# Substitutions in a nanobody designed against MtrA

The starting design is a nanobody (VHH) modelled with its CDR3 loop and neighbouring framework lying across helices and loops of the DNA-binding response regulator MtrA, from Alphaproteobacteria. All structures and outcomes here come from computation, not experiment.

Target sequence: MHEDLKRILYLEDVEEIAEIGLMALEDMGAFLVKHCATGQEAIDAFTTFKPQLCLFDVMLPDISGLDVLKAIRAMPEGRNVPVVFMTAKAQSHEQELYRECGAIDVIVKPFNPLRLSDEVKALWAQHNESQNPTALSA

Starting design: QLQLVESGGGLVQAGGSLRLSCTASGSTYAMGWFRQGPGKEREFVASIDWSDGSTYYADSVKGRFTISRDNAKNTLYLQMNSLKSEDTAVYYCAAAVLVSPLVYTIHWGKGTRVTVSS

A model of the two together, with the target as the first chain:
């Protein structure tokens, strides 16, 4: 049994992009979103906000999204929280490397704001399937 | 300034069908349909990527609704079959327009009302 996706930690440093992402996730998707503009903000917010899913930009002003993922995975609370990278540079081998680092998937920018909420719901559902395959039948 | 004009809404009995249309005044990267039922939040229904025609559907409408396009008319369609009372909503046409390499703007129509009576 899994709960519905509600809490999303959204890490995007470019204000104009973040506004579109927040509209797509909050207004269109009805998610509760914690938006952070720096990798350190996301790390600091993680245990208090307790996200069920993280959307991380790879390119950030202070540290990379990969470094944020690494920090999250070092926390007991963060070992199984799905992380999806958002990046402009996602050739096949780069996407494979991100998954090897522990991300469940990659969204290539520019993302489709009309699909983002549904895409995130689908990734959450797929993550739950991989954790408890026999519990996914309804 | 992109404009979206919806049409095709109306009153229909459960089990019936309607076809919605939305005409865009210019080029788009993607178009789609969202809906807002009474006392509910707006939700995704379906979308189509304009470049390759890929279609996507919410689970609640999959198998019943079909999104399609006519590129020559810049027109998006939503064929709604096997309508249920839960499909009662204002249906909004939405479009994404790419304004820079990494940034979209989102444009909304004014909506068209669909009422499904039981």
């Amino acid at each position: 049994m899994h709960e519905d996706l509600k809490r999303i930690l959204y890490l995007e440093d470019v204000e104009e992009i973040a506004e579109i992402g927040l509209m797509a996730l909050e207004d269109m998707g009805a998610f509760l979103v914690k938006h952070c503009a720096t990798g350190q903000e996301a790390i600091d917010a993680f245990t208090t906000f307790k996200p069920q899913l993280c959307l991380f930009d790879v390119m950030l002003p202070d540290i990379s999204g990969l470094d944020v993922l690494k920090a999250i995975r070092a926390m007991p609370e963060g070992r199984n929280v799905p992380v999806v990278f958002m990046t402009a540079k996602a050739q096949s081998h780069e996407q494979e490397l991100y998954r090897e680092c522990g991300a469940i998937d990659v969204i290539v920018k520019p993302f489709n704001p009309l699909r983002l909420s549904d895409e995130v719901k689908a990734l959450w559902a797929q993550h739950n399937e991989s954790q408890n395959p026999t519990a996914l039948s309804a | 300034q992109l404009q979206l004009v919806e049409s095709g809404g109306g009153l229909v009995q459960a089990g019936g069908s309607l076809r919605l249309s939305c005409t865009a005044s210019g080029s788009t990267y993607a178009m789609g349909w969202f809906r807002q039922g009474p006392g509910k939040e707006r939700e995704f229904v379906a979308s189509i990527d304009w470049s390759d025609g890929s279609t996507y559907y919410a689970d609640s409408v999959k198998g019943r609704f079909t999104i399609s396009r006519d590129n020559a008319k810049n027109t998006l369609y939503l064929q709604m079959n096997s309508l249920k009372s839960e499909d009662t909503a204002v249906y909004y046409c939405a479009a994404a327009v790419l304004v820079s390499p990494l940034v979209y703007t989102i444009h909304w129509g004014k909506g068209t009302r669909v009422t499904v009576s039981s």

Numbering runs sequentially along each chain and follows no antibody scheme. In CDR3, binder A96, L98, L102 and Y104 cover the target loop from K109 to L114, while V103 and I106 reach the helix spanning target E16 to M28. Binder F34 and W108 also meet M28. Elsewhere, binder F44 lies against target D118, binder Y56 rests on target R115, and binder D49 hydrogen-bonds to target N112.

Each variant is made from the best design so far, called the parent.

## 1. Y56E and L98N

Binder Y56 rests on target R115, and binder L98 on target P110. Relative to the parent, Y56E with L98N is predicted to make the nanobody a poorer binder.

The variant cannot be placed reliably, and the parent stays. Both substitutions remove nonpolar surface, a plausible cost that cannot be assigned to either alone.

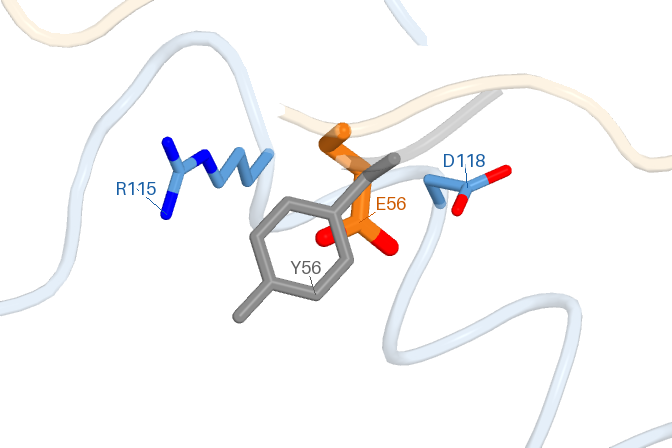
Y56E near target R115 and D118, with the old side chain gray, the new one orange and target residues blue. Dashes in these pictures mark polar contacts in a single prediction; some don't hold up in repeat predictions, and the text doesn't count them.

## 2. Y104E

Binder Y104 lies against target P110, F111 and P113. The Y104E variant's predicted grip is looser than before, so it is set aside.

No dependable pose emerges. A charged carboxylate probably suits this patch of proline and phenylalanine rings poorly.

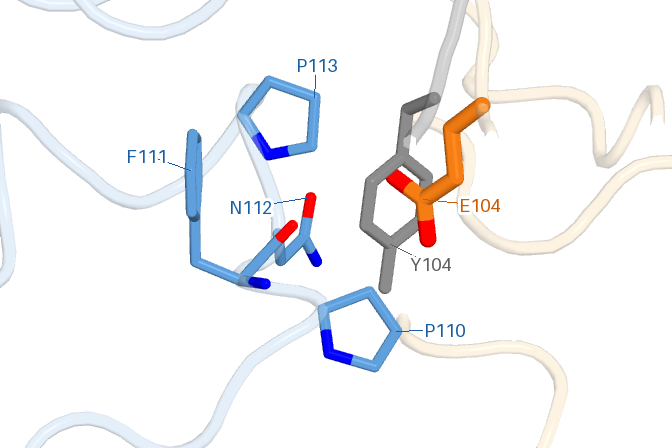
Y104E, laid onto the parent's pose, with target P110 to P113.

## 3. A96Y

Binder A96, early in CDR3, contacts target P113 and L114. Modelling A96Y suggests poorer binding, and alanine is retained.

The variant's placement is uncertain. A space that fits a methyl group may have no room for an aromatic ring.

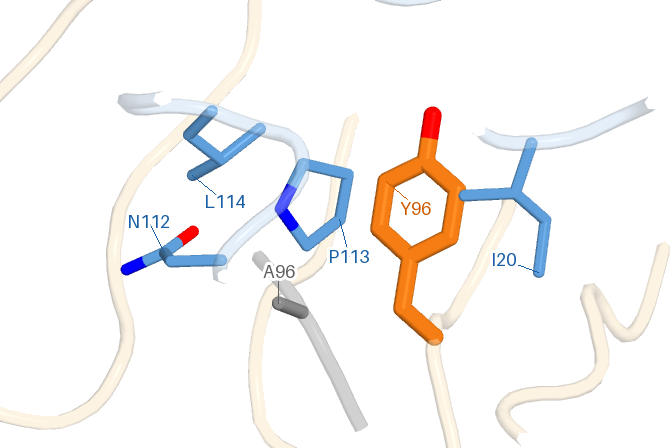
A96Y with target I20, N112, P113 and L114.

## 4. Y104L

The parent still holds Y104 against target P110, F111 and P113. For predicted binding, Y104L is highly beneficial, and this variant becomes the parent.

Leucine keeps both prolines and exchanges F111 for target N112. Binder L102 gains target A88 and binder I106 gains target L114, while binder E41 leaves target A30. A smaller, nonpolar side chain may let CDR3 settle more snugly.

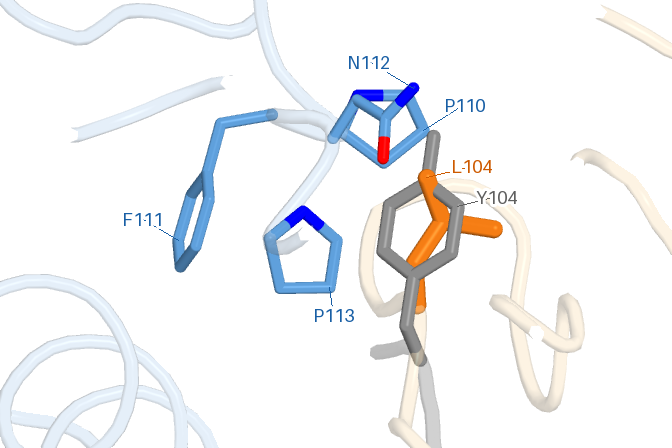
Y104L with target P110 to P113.

## 5. P101E

Binder P101, in CDR3, only grazes target P110. The likely effect of P101E is that binding gets neither stronger nor weaker, so the parent stays.

Glutamate also just grazes P110, and binder I106 loses target L114. The new charge can presumably remain in water.

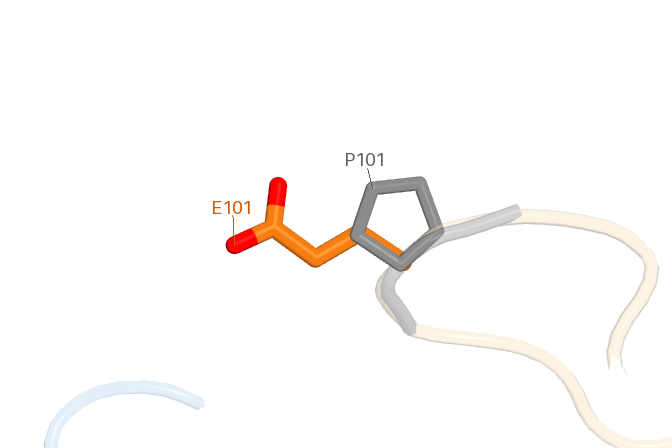
P101E, with no target residue close enough to draw.

## 6. Y56I and T105M

Binder Y56 contacts target R115, while binder T105 brushes target I20 and P113. Y56I with T105M is predicted to make a far poorer binder than the parent, which is kept.

I56 still meets R115 and M105 rests on I20, but binder L102 loses target K109. These contacts do not readily explain so large a drop. Losing an aromatic ring beside arginine may contribute.

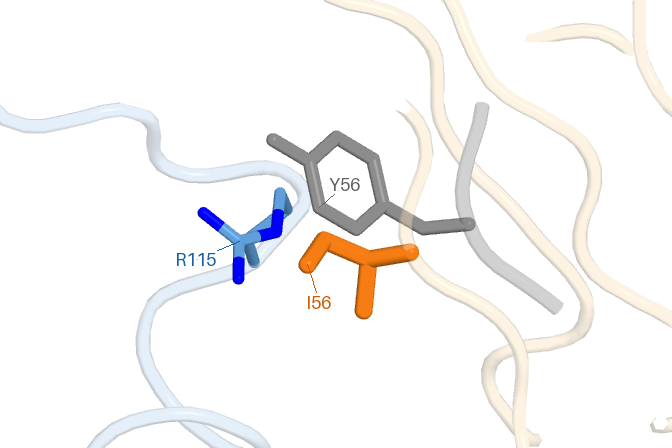
Y56I with target R115.

## 7. L102R and V103T

Binder L102 touches target A88 and K109, and binder V103 touches target I17. With L102R and V103T, the modelled grip is much looser, and neither is kept.

Neither new residue holds a steady contact, and binder I106 loses target L114. This stretch of CDR3 probably needs nonpolar side chains, and K109 may also repel the arginine.

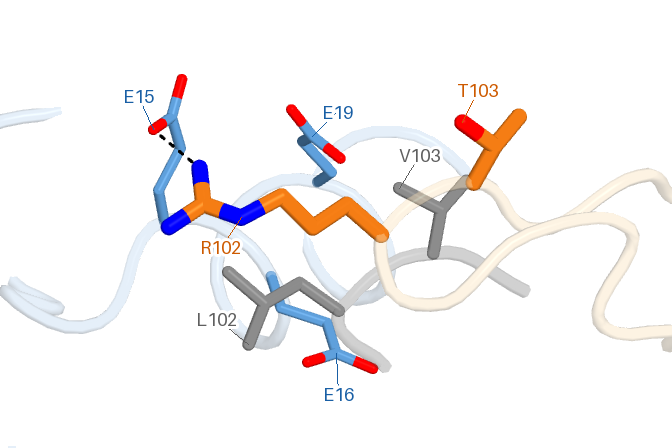
L102R and V103T, with the parent laid onto the new pose, near target E15, E16 and E19.

## 8. V97T

Binder V97 lies in CDR3 but has no consistent contact with the target. Modelling V97T suggests essentially unchanged binding, and valine stays.

Threonine finds no partner either, and binder I106 loses target L114. A similarly shaped side chain is probably tolerated because the position contributes little to the interface.

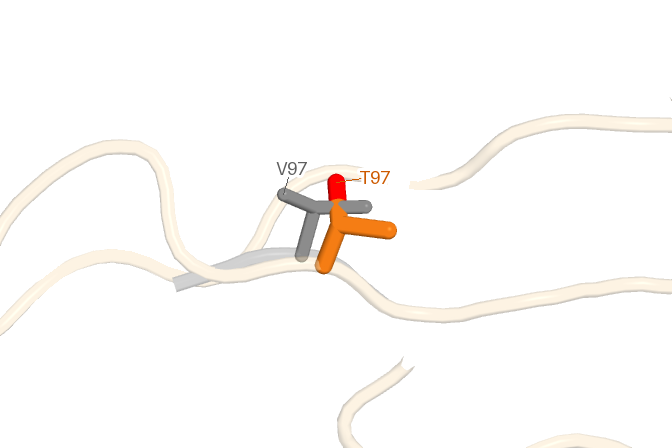
V97T, with no target residue near enough to show.

## 9. Y56R and I106H

Binder Y56 meets target R115, and binder I106 sits against target M23, M28 and L114. For predicted binding, Y56R with I106H is strongly detrimental, and the parent stands.

There is no trustworthy pose to inspect. Either change could be responsible: arginine brings like charges together, and histidine puts a polar ring in a hydrophobic patch.

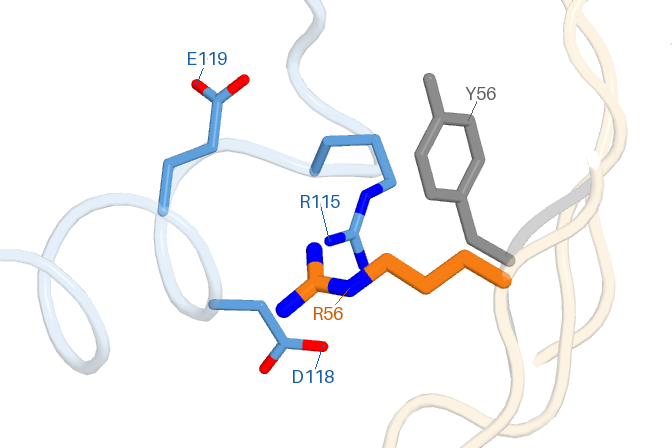
Y56R, laid onto the parent's pose, with target R115, D118 and E119.

## 10. V103L and I106W

Binder V103 contacts target I17, and binder I106 contacts target M23, M28 and L114. The expected effect of V103L with I106W is that binding gets much weaker, so the pair is dropped.

The variant has no reliable placement. Tryptophan may be too bulky for the site isoleucine fills, though this pair does not isolate it.

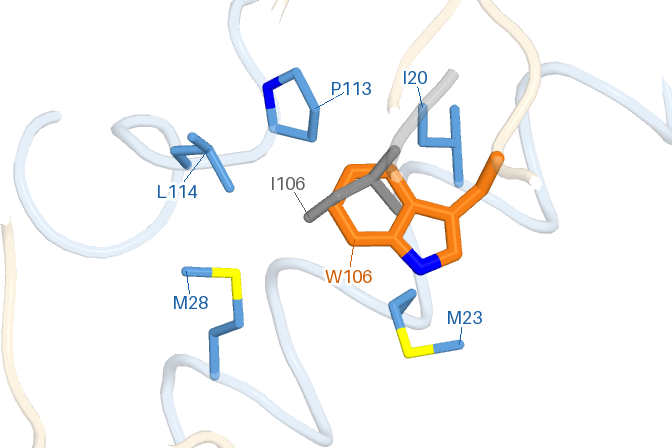
I106W with target I20, M23, M28, P113 and L114.

## 11. D49L and L102F

In the parent, D49 of CDR2 only brushes target N112, while binder L102 touches target A88 and K109. D49L with L102F is predicted to make a far poorer binder, and the parent remains.

L49 has no stable partner, F102 shifts to target I17, and binder I106 loses target L114. The cost could come from the displaced side chain at 102 or from removing a polar group near N112.

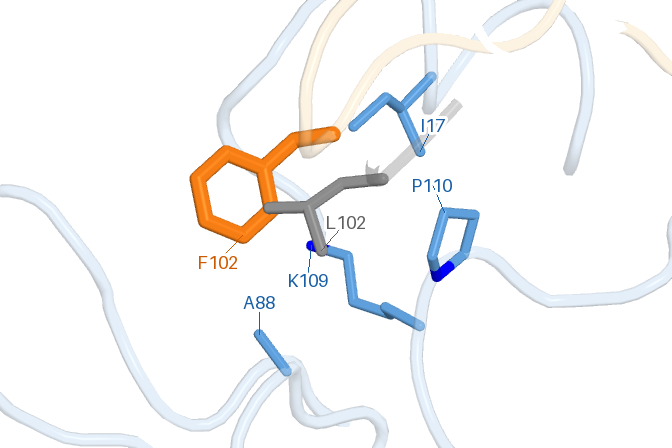
L102F with target I17, A88, K109 and P110.

## 12. L104G and T105S

Binder L104 covers target P110, N112 and P113, while binder T105 skims target I20 and P113. With L104G and T105S, the computed grip is looser than before, and neither is carried forward.

Both new residues make only glancing contacts. Binder Y29 gains a hydrogen bond to the backbone of target F111, while binder A96 loses target L114. The bond apparently cannot make up for the missing packing.

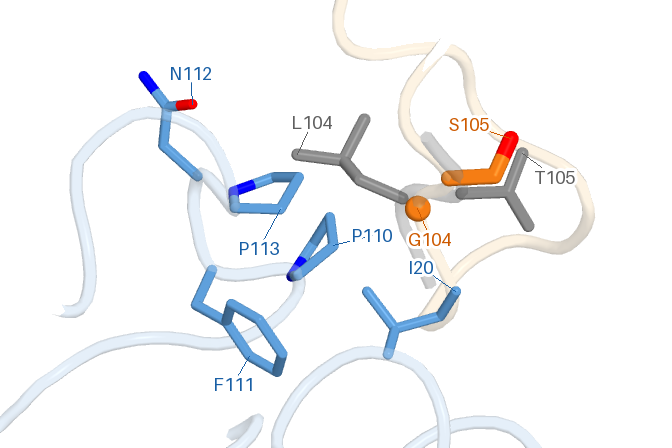
L104G and T105S with target I20 and P110 to P113.

## 13. A94D and L104V

Binder A94, at the base of CDR3, lightly touches target L114, and binder L104 covers target P110, N112 and P113. Modelling A94D with L104V suggests much poorer binding, so the parent stays.

D94 presses against L114, and V104 keeps only P113. Other contacts rearrange, including a new hydrogen bond from binder Y29 to the backbone of P110. Placing a charge against leucine and shortening residue 104 are both plausible penalties.

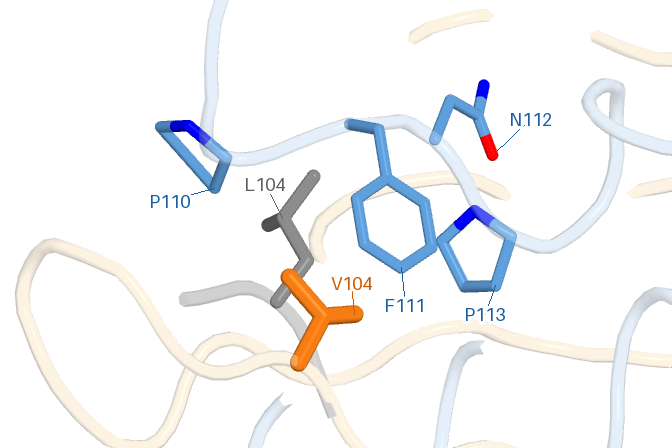
L104V with target P110 to P113.

## 14. A30S and S47E

Binder A30, in CDR1, grazes target N112 and L114, and binder S47, at the edge of CDR2, grazes target R115. For predicted binding, A30S with S47E is beneficial, and this variant becomes the parent.

S30 and E47 both hydrogen-bond to N112. E47 also lies against L114 and R115, while binder I106 loses L114. Satisfying the asparagine's amide and placing an acid near arginine probably help, though the credit belongs to the pair.

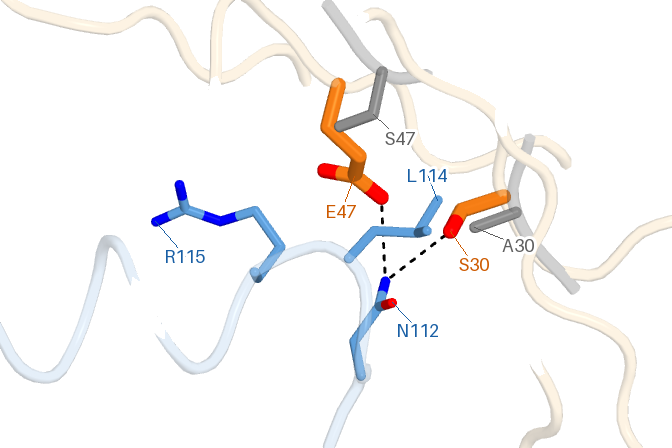
S47E and A30S with target N112, L114 and R115.

## 15. G32T

Binder G32, in the framework, has only slight contact with target L114. The predicted effect of G32T is that binding gets much weaker, so glycine stays.

Binder T32, I106 and W108 now all meet L114, while binder E47 loses it. Added contact need not mean a better fit: threonine may crowd the space that glycine leaves for this leucine.

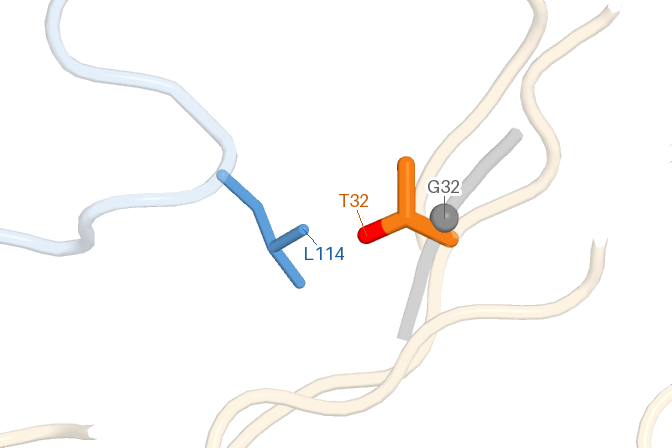
G32T with target L114.

## 16. L104M

Binder L104 lies on target P110, N112 and P113. Relative to the parent, L104M is predicted to give a roughly equivalent binder, and leucine is retained.

Methionine keeps the same partners, although binder L102 loses target K109. Its similar size and nonpolar character probably let it stand in for leucine.

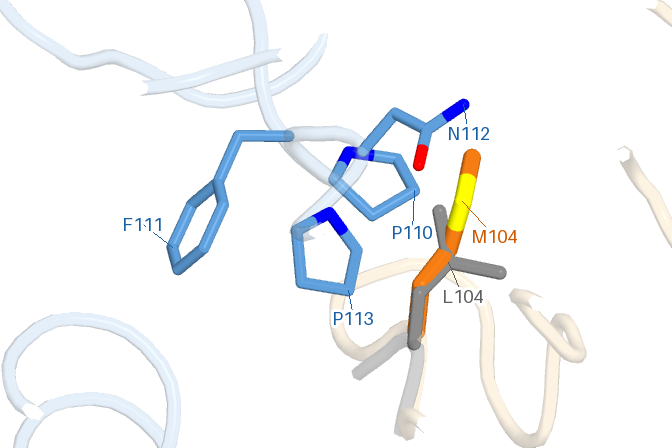
L104M with target P110 to P113.

## 17. L98R and V103L

Binder L98 now only skims target P110, and binder V103 contacts target I17. With L98R and V103L, the predicted grip is tighter than before, and both are carried forward.

R98 remains peripheral, whereas L103 spans target E16, I17 and I20. Binder T105 also settles on I20, while binder L102 loses target K109. Broader coverage of the helix is a likely reason, though neither substitution is tested alone. The result also points toward I106W as the liability in variant 10.

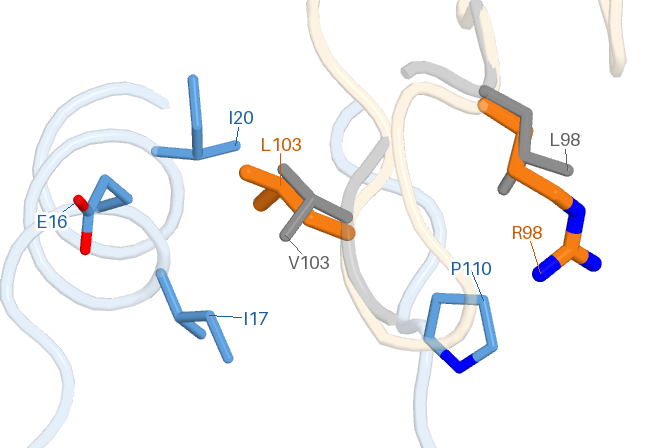
V103L and L98R with target E16, I17, I20 and P110.

## The best design and what the target favors

Variant 17 ranks highest and is predicted to bind far better than the start, with a confidently modelled interface. It carries A30S, S47E, L98R, V103L and Y104L.

Final design: QLQLVESGGGLVQAGGSLRLSCTASGSTYSMGWFRQGPGKEREFVAEIDWSDGSTYYADSVKGRFTISRDNAKNTLYLQMNSLKSEDTAVYYCAAAVRVSPLLLTIHWGKGTRVTVSS

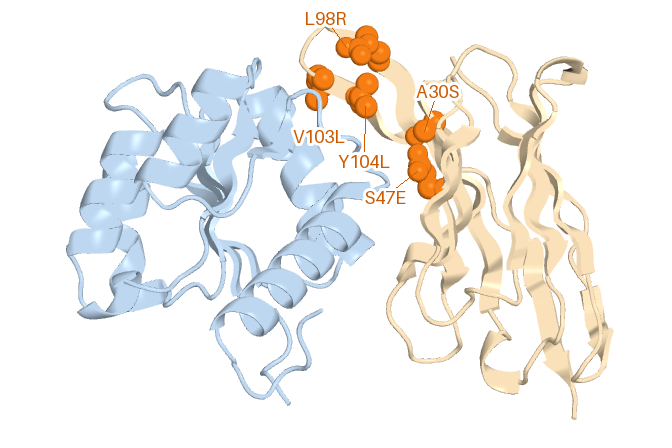
The final complex, with the target pale blue, the binder pale orange and side chains that differ from the start as orange spheres.

The predictions favor medium-sized nonpolar side chains in CDR3. The clearest case is binder 104, over target P110 and P113, where leucine does much better than tyrosine, methionine matches leucine, and glutamate fares poorly. Paired substitutions support, less directly, binder L102 by target A88, binder L103 along target I17 and I20, and binder I106 against target M23 and M28.

Around this core, the predictions favor hydrogen-bonding partners for target N112, supplied by binder S30 and E47. Binder Y56 appears worth keeping beside target R115, although it is only ever replaced alongside another residue. Binder F34, F44 and W108 provide aromatic packing that no variant tests, while peripheral positions 97 and 101 tolerate the polar substitutions tried.

The predictions disfavor extra bulk at binder 32 and 96, beside target L114. Less certainly, they argue against charge at 94, polar residues at 102, 103 and 106, large rings at 102 and 106, and side chains shorter than leucine at 104.